The target is the energy transducer TonB from Xanthocytophaga.

Target sequence: MISSTQKEEYPIDTTAFTDSVAFCACFIEQIPEFPGGRWELAQYLHQNIRWPTTATDASGVVYIRFLVNTDGSISNIEVIKGIHPDFDAEAVRVVQHMPKWKPGKSYGEIIAQEYTLPIRFILSSNSPN

Starting minibinder sequence: SREERAREMVEFLKEHPEEREEMIEVAREYMEVVERRMSGLERRQAMQLIEDFMRILEAGRIDILETFLQTLSPGEKDFFLDVFDLFLRR

Computed backbone of the complex, before any changes:
């Protein structure tokens, strides 16, 4: 049997899982969430992101910030860090068409809360557009 | 870089479908650690994220896995890359 003496400790970074939202001095019980969780968010992005029409060598991550309102609607979409106008525009379009999100919660109350979503573009494949 | 390592993880799991079940077991062990060592919002977010990761692997949707990793914040991505590194040392 394998000895229990030196299993490697699993790393735990208590801030790793909440850095998608800006924290204020207030207590946050729940952050905004795409309906169905990250599985559904990944599926949505996989199915809905389109290659830009330009053949560009730009690549990287577009960071989109938006407000998830108390009714789950999205507003105030902003590119915080972009890579190229065509990719930035596609990231905005995809966020604009999202279904309503599950809103955040603080002190038992539903709150409007900003969310920052990284969207990575893969540019190395030749994709017919 | 994180992006290269994430791509390596995806390619490994594509090329070795038999290893997906073992990766799921490592992820399940991580859920137990998270449940014991974390609390509050951080625990809930970690548990949900790991659970979604396991669902993706169970469904065999490696295409979704790539997109899932691409939406992660830097800290979240480092977490999964550390899990992958621990898995590889086995």
């Amino acid at each position: 049997m394998i000895s229990s003496t030196q299993k490697e400790e699993y790393p735990i970074d208590t801030t790793a899982f909440t850095d998608s939202v800006a924290f204020c001095a207030c207590f946050i019980e729940q952050i905004p969430e795409f309906p169905g969780g990250r599985w559904e968010l990944a599926q949505y992005l996989h199915q809905n992101i389109r290659w830009p029409t330009t053949a560009t060598d730009a690549s990287g991550v577009v960071y989109i910030r938006f407000l998830v309102n108390t009714d789950g609607s999205i507003s105030n979409i902003e590119v915080i860090k972009g890579i190229h106008p065509d990719f930035d525009a596609e990231a905005v379009r995809v966020v604009q068409h999202m279904p309503k999100w599950k809103p955040g919660k603080s002190y038992g109350e539903i709150i409007a809360q900003e969310y920052t979503l990284p969207i990575r573009f893969i540019l190395s494949s030749n994709s017919p557009n | 870089s994180r992006e290269e390592r994430a791509r390596e993880m995806v390619e490994f799991l594509k090329e070795h479908p038999e290893e997906r079940e073992e990766m799921i077991e490592v992820a399940r062990e991580y859920m137990e650690v998270v449940e014991r060592r974390m609390s509050g919002l951080e625990r809930r977010q970690a548990m949900q994220l790991i659970e979604d990761f396991m669902r993706i692997l169970e469904a065999g949707r490696i295409d979704i896995l790539e997109t899932f990793l691409q939406t992660l914040s830097p800290g979240e991505k480092d977490f999964f890359l550390d899990v992958f590194d621990l898995f590889l040392r086995r």

All structures and binding outcomes described here are computed, and none has been tested by experiment.

In the first step, the predicted outcome of L72Q for engagement of the target is a large loss. The binder's loop residue Leu72 only grazes target Arg38 and Pro118, whereas glutamine hydrogen-bonds to Arg38. Elsewhere, packing is gained at target Trp39 and Ala42, but contacts with Tyr10, Thr18 and Ile122 are lost. The new bond may not repay this rearrangement, and the starting design is retained.

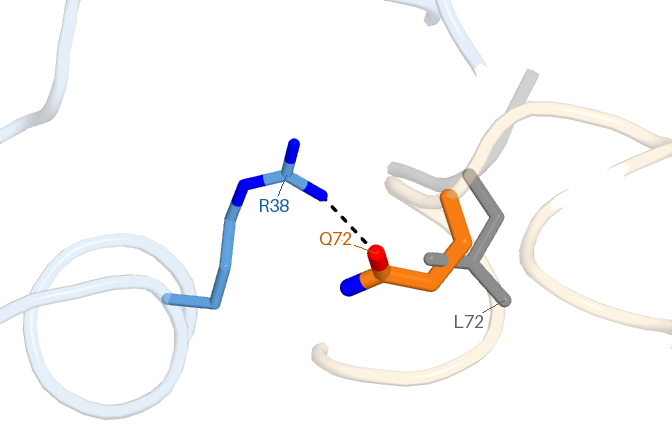
L72Q beside target Arg38, with the old side chain in gray, the new one in orange and target residues in blue. In every panel, a dashed line is a polar contact in that particular model; the text goes by what most predictions agree on, which may be fewer bonds.

Under F79Y, the modelled affinity hardly moves. Phe79, in the binder's fifth helix, rests against target Phe17, while tyrosine finds no lasting partner and the binder shifts position. The original aromatic contact appears dispensable, but the swap offers no advantage and is set aside.

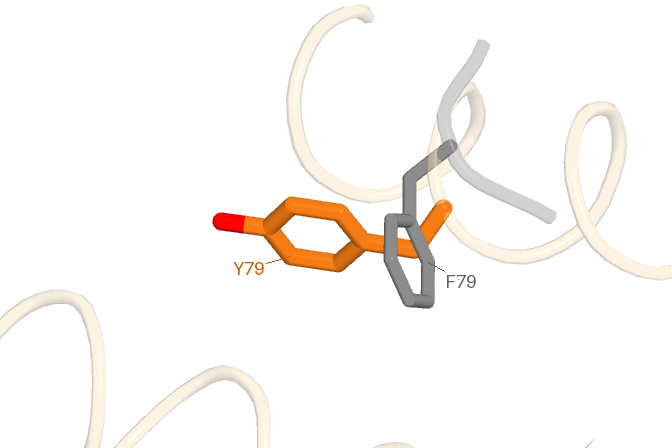
F79Y, with the old binder overlaid on the new pose and no target residue near enough to draw.

E29V/E66R/Q70M/E76K likely makes a far poorer binder than the best design so far. No reliable complex emerges, so only the former contacts offer clues: binder Glu29 hydrogen-bonds to target Tyr10, binder Gln70 lies against target Arg120 and Ile122, and binder Glu76 forms a salt bridge with target Arg38. Lysine at 76 could repel that arginine, although the four discarded swaps cannot be judged separately.

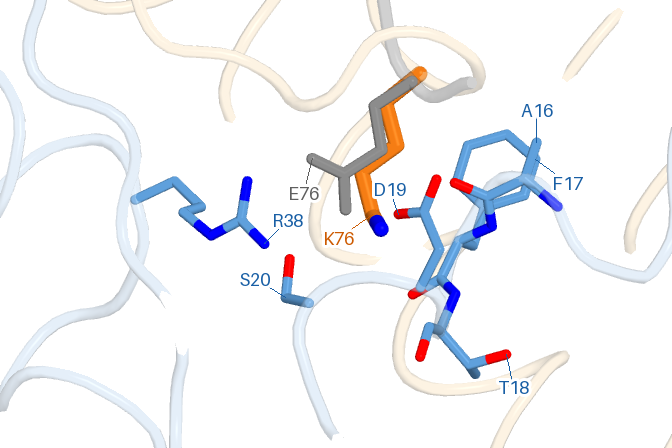
E76K overlaid on the earlier pose, near target Ala16, Phe17, Asp19 and Arg38.

In a word, the predicted effect of R37K is neutral. Arg37, in the binder's second helix, has no persistent target contact, and lysine merely brushes target Ile12 and Thr14. Conserving the charge at so peripheral a site plausibly changes little, and arginine stays.

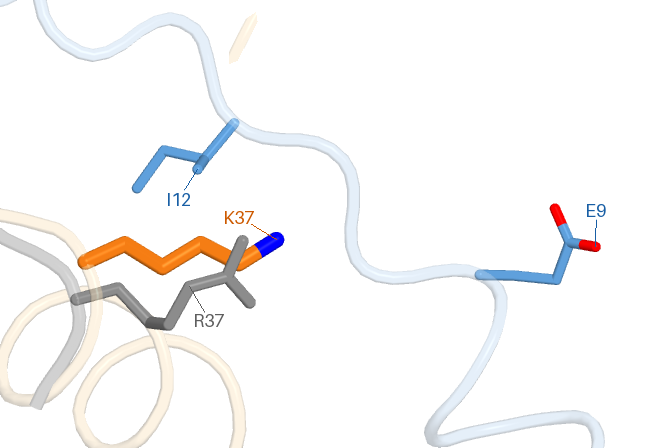
R37K near target Glu9 and Ile12.

If A46F/Q70K/T71Y/R89Y is made, the binder is expected to bind far worse, and the set is dropped. Two small binder residues, Ala46 against target Phe17 and Thr71 against target Leu45, become aromatic, while a positive charge arrives beside target Arg120. Crowding or repulsion could be responsible, but the variant cannot be placed well enough to tell.

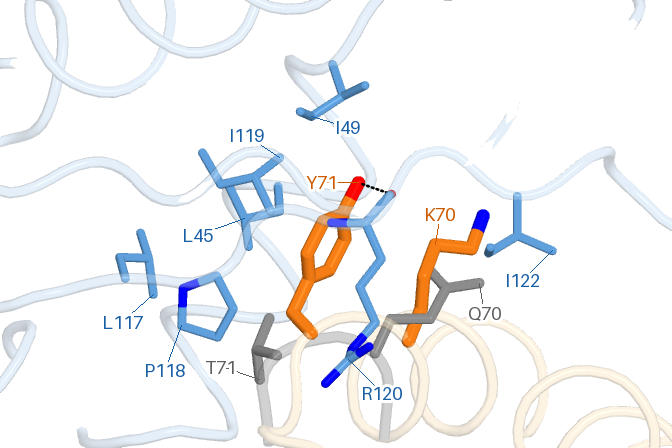
T71Y and Q70K near target Leu45, Leu117, Arg120 and Ile122.

The computed outcome of T67R is a large loss of binding. Thr67, in the binder's fourth helix, nestles against Ala42, Leu45 and His46 of a target helix. With arginine, no dependable binding mode remains, suggesting that this site cannot accommodate a long, charged side chain. Threonine is kept.

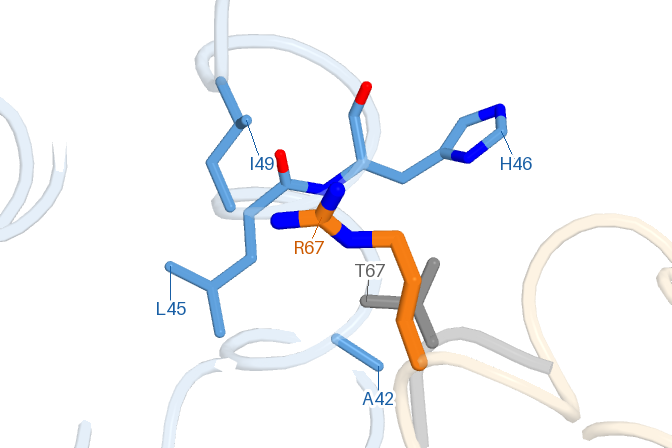
T67R overlaid on the earlier pose, beside target Ala42, Leu45 and His46.

Under I64A, the predicted affinity falls sharply. Binder Ile64, about a turn from position 67, covers target Ala42, Gln43 and His46, and the alanine variant has no well-defined placement. A lone methyl group presumably leaves too much of this surface uncovered, so isoleucine remains.

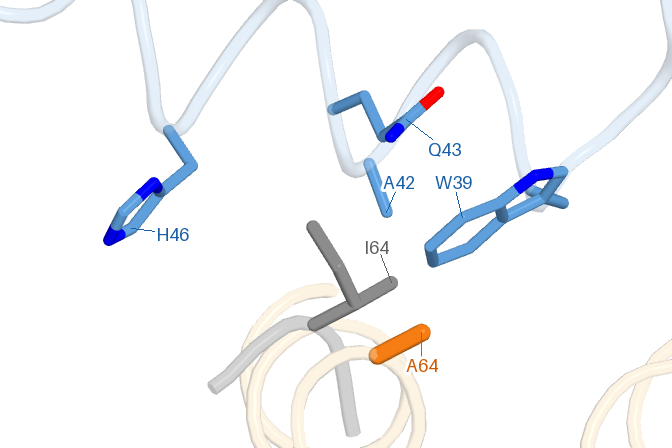
I64A facing target Trp39, Ala42, Gln43 and His46.

V33F/A46Q/L49Y/D63A likely gives a far poorer binder than the best design so far. The swaps alter the binder's contacts with target Tyr10 and Ile12 (from position 33), Phe17 (from 46 and 49), Arg38 (from 49) and His46 (from 63). Added bulk and a missing hydrogen-bonding group might both matter, but without a trustworthy complex the cause is unresolved. None is carried forward.

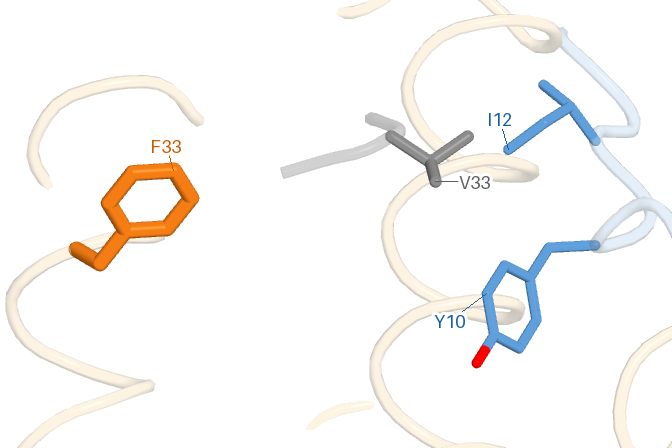
V33F overlaid on the earlier pose, beside target Tyr10 and Ile12.

Summed up in a word, the prediction for E3D/I56F/R61K/T71I is better. In the binder's fourth helix, Ile71 packs against target Leu41 and Ala42, where threonine met Leu45. Binder Asp3 preserves the salt bridge to target Arg120, binder Phe56 offers an aromatic ring to target Trp39, and binder Lys61 stays at the fringe. Improved nonpolar packing along the target helix is a reasonable explanation, though no swap is isolated. All four enter the best design so far.

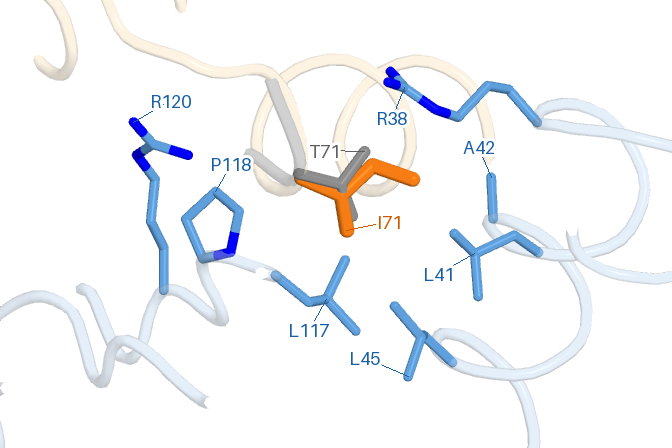
T71I among target Arg38, Leu41, Ala42, Leu45 and Leu117.

If Q70N is added, the binder is predicted to bind better, and the swap is kept. Both residues lie against target Arg120 and hydrogen-bond to it through their own backbone, while binder Ser73 gains packing against target Asp19. The shorter amide may be easier to hold in place, but these similar contacts do not clearly explain the gain.

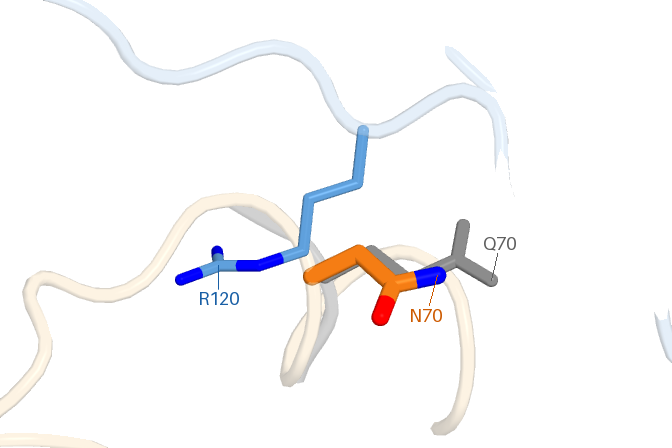
Q70N beside target Arg120.

The modelled outcome of R7Q/E66A/E76D/R89K for target engagement is a loss. Binder positions 7, 66 and 89 make little or no target contact. At 76, in the fifth helix, aspartate hydrogen-bonds to the backbone of target Phe17 but lacks the salt bridge to Arg38. The shorter reach of this acid is a plausible cause, although it is not tested alone, and the set is discarded.

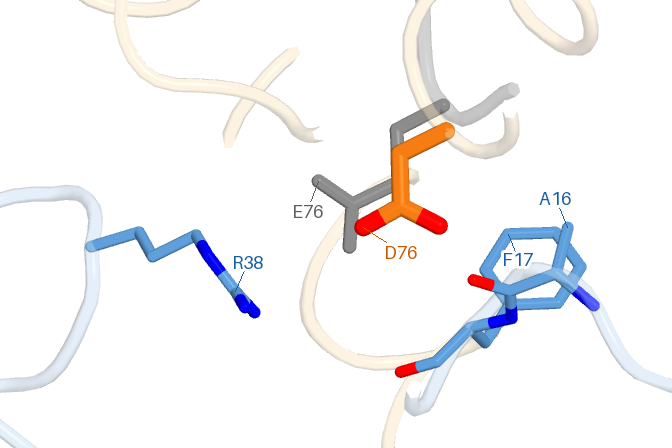
E76D near target Ala16, Phe17 and Arg38.

Under R7Q alone, the computed affinity is essentially unchanged. Arg7, in the binder's first helix, only skims target Ile122 and Leu123, and glutamine gives up even that. This points to the other swaps, or their combination, as the source of the previous step's loss. Arginine is retained.

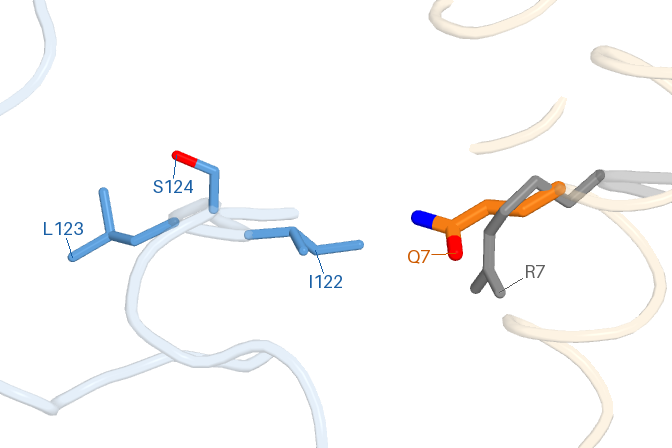
R7Q near target Ile122, Leu123 and Ser124.

D52M likely yields a far poorer binder than the best design so far. Asp52, in the binder's third helix, hydrogen-bonds to the backbone of target Trp39, near the start of the target helix, where exposed backbone amides typically welcome a carboxylate. Methionine spreads across target Gly37, Arg38 and Trp39 but loses that bond, and binder Lys61 loses its bond to target Gln43. Broader packing seems a poor substitute, so aspartate stays.

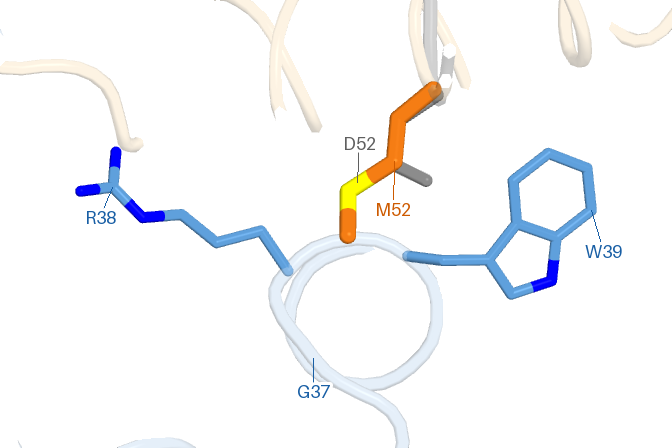
D52M against target Gly37, Arg38 and Trp39.

The word for T67I, as modelled, is neutral. Isoleucine preserves the packing against target Ala42, Leu45 and His46 while giving up threonine's hydrogen bond to His46. Taken with T67R, this suggests that a compact, branched shape matters more here than the hydroxyl. The swap is not adopted.

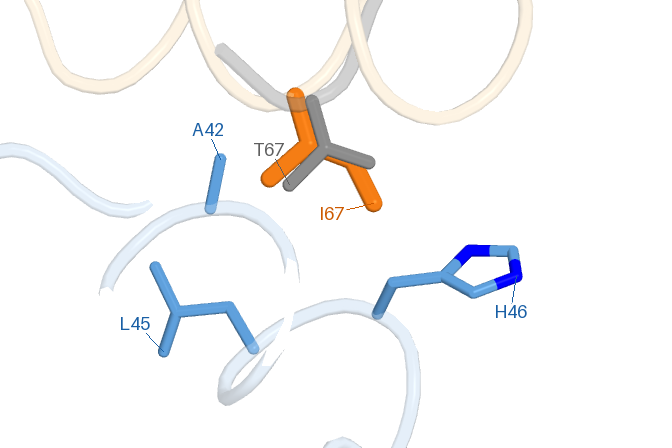
T67I against target Ala42, Leu45 and His46.

If D52E/F56L/E76M/L86M is made, binding is expected to be far worse. The set changes both binder positions 52 and 56 at target Trp39, removes the acid paired with target Arg38, and alters a contact with target Tyr10. No credible bound arrangement results, so the contributions cannot be separated, and all four are dropped.

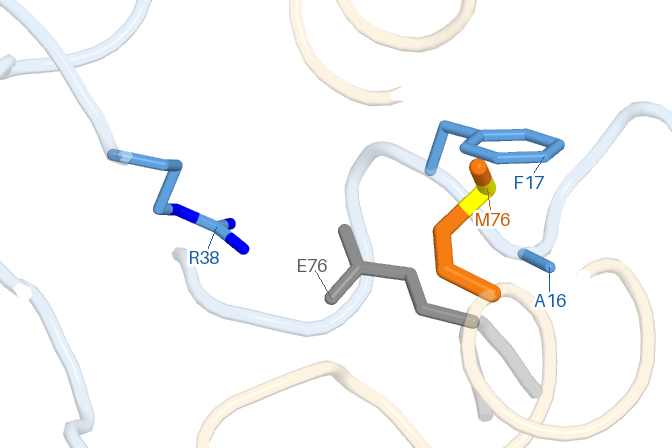
E76M overlaid on the earlier pose, near target Ala16, Phe17 and Arg38.

The predicted outcome of D63L is no appreciable change. At this stage Asp63, in the binder's fourth helix, makes only glancing contact with target His46, as does leucine. The position appears tolerant of quite different chemistry, and it is left as it is.

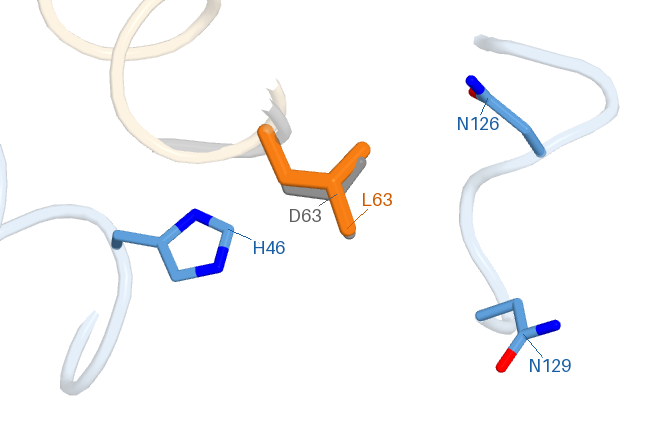
D63L near target His46, Asn126 and Asn129.

Under E76N, the modelled affinity moves downward. Asparagine rests against target Ala16 and Phe17 and hydrogen-bonds to the Phe17 backbone, but the salt bridge to target Arg38 disappears. This echoes the aspartate variant and supports the inference that binder position 76 needs both length and negative charge. Glutamate is kept.

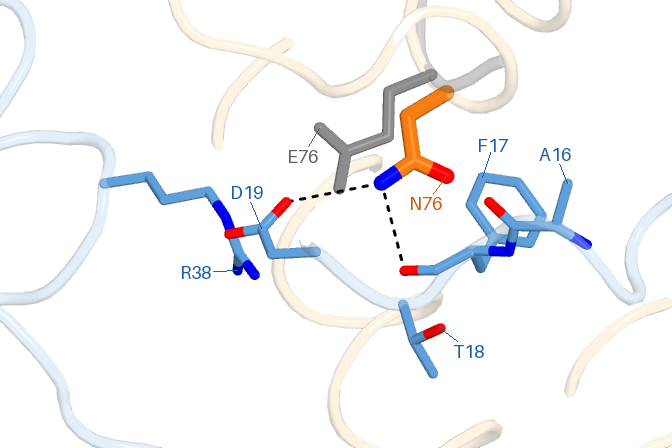
E76N near target Ala16, Phe17, Asp19 and Arg38.

L49Y on its own likely makes a poorer binder than the best design so far. From the binder's third helix, tyrosine keeps leucine's contacts with target Phe17 and Arg38 and adds a hydrogen bond to Arg38. However, binder Phe68 and Ile71 both lose their packing against target Ala42, perhaps because the larger ring disturbs the fit. Leucine remains.

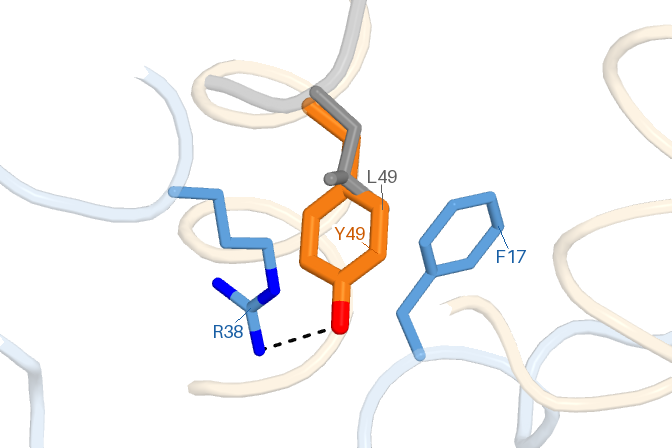
L49Y beside target Phe17 and Arg38.

In a word, the prediction for L72Q in the present background is better, and the swap is adopted. Glutamine hydrogen-bonds to target Arg38, replacing a bond from the leucine backbone to target Arg120, while contacts with target Tyr10, Ile12 and Thr14 are lost elsewhere. The same bond to Arg38 accompanies a large loss in the first step, so it cannot alone explain the gain. The intervening swaps, possibly those at neighbouring binder positions 70 and 71, appear to change what this loop can accept.

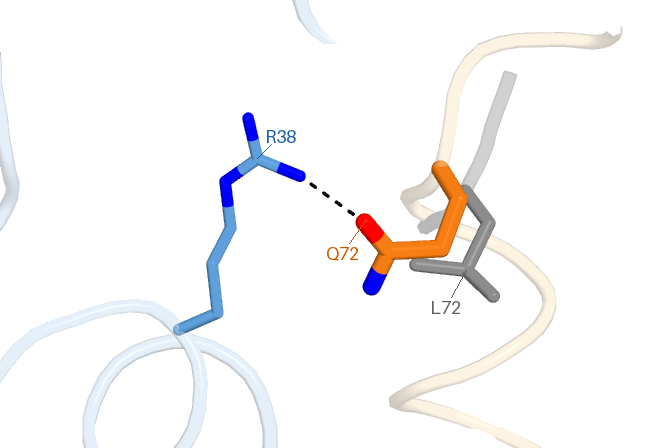
L72Q beside target Arg38.

The best design overall carries E3D/I56F/R61K/Q70N/T71I/L72Q. It is predicted to bind far better than the starting design, and its interface is modelled with confidence.

Final sequence: SRDERAREMVEFLKEHPEEREEMIEVAREYMEVVERRMSGLERRQAMQLIEDFMRFLEAGKIDILETFLNIQSPGEKDFFLDVFDLFLRR

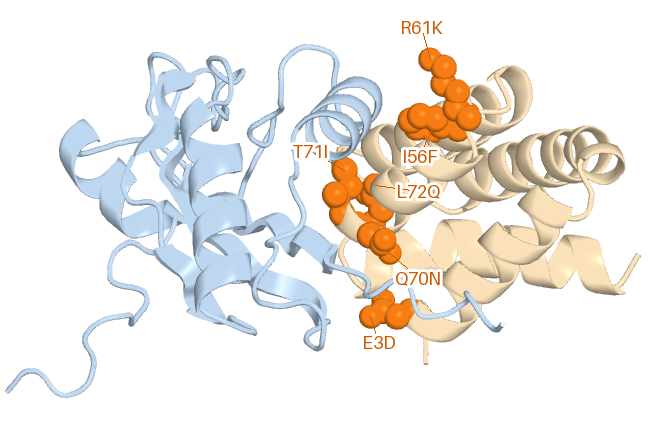
The final complex, with the target in pale blue, the binder in pale orange and side chains that differ from the start as orange spheres.

The predictions favor a binder that fits closely along the target helix from Arg38 to His46. On the binder, this means leucine at 49, a substantial nonpolar side chain at 64, and a compact, branched one at 67. Binder Phe56 against target Trp39 and binder Ile71 against target Leu41, Ala42 and Leu117 suit this picture, although their benefit is seen only within a group of swaps.

The favored polar residues are equally specific: aspartate at binder position 52 beside target Trp39, asparagine at 70 against target Arg120, and glutamate at 76 to pair with target Arg38. Glutamine at 72 gives that same Arg38 another partner, but helps only in the later background. Binder positions 7, 37, 63 and 79 tolerate the single swaps tried. The predictions argue against arginine at 67, alanine at 64, tyrosine at 49, methionine at 52 and any loss of the salt bridge from 76, even when the replacement offers a new contact in return.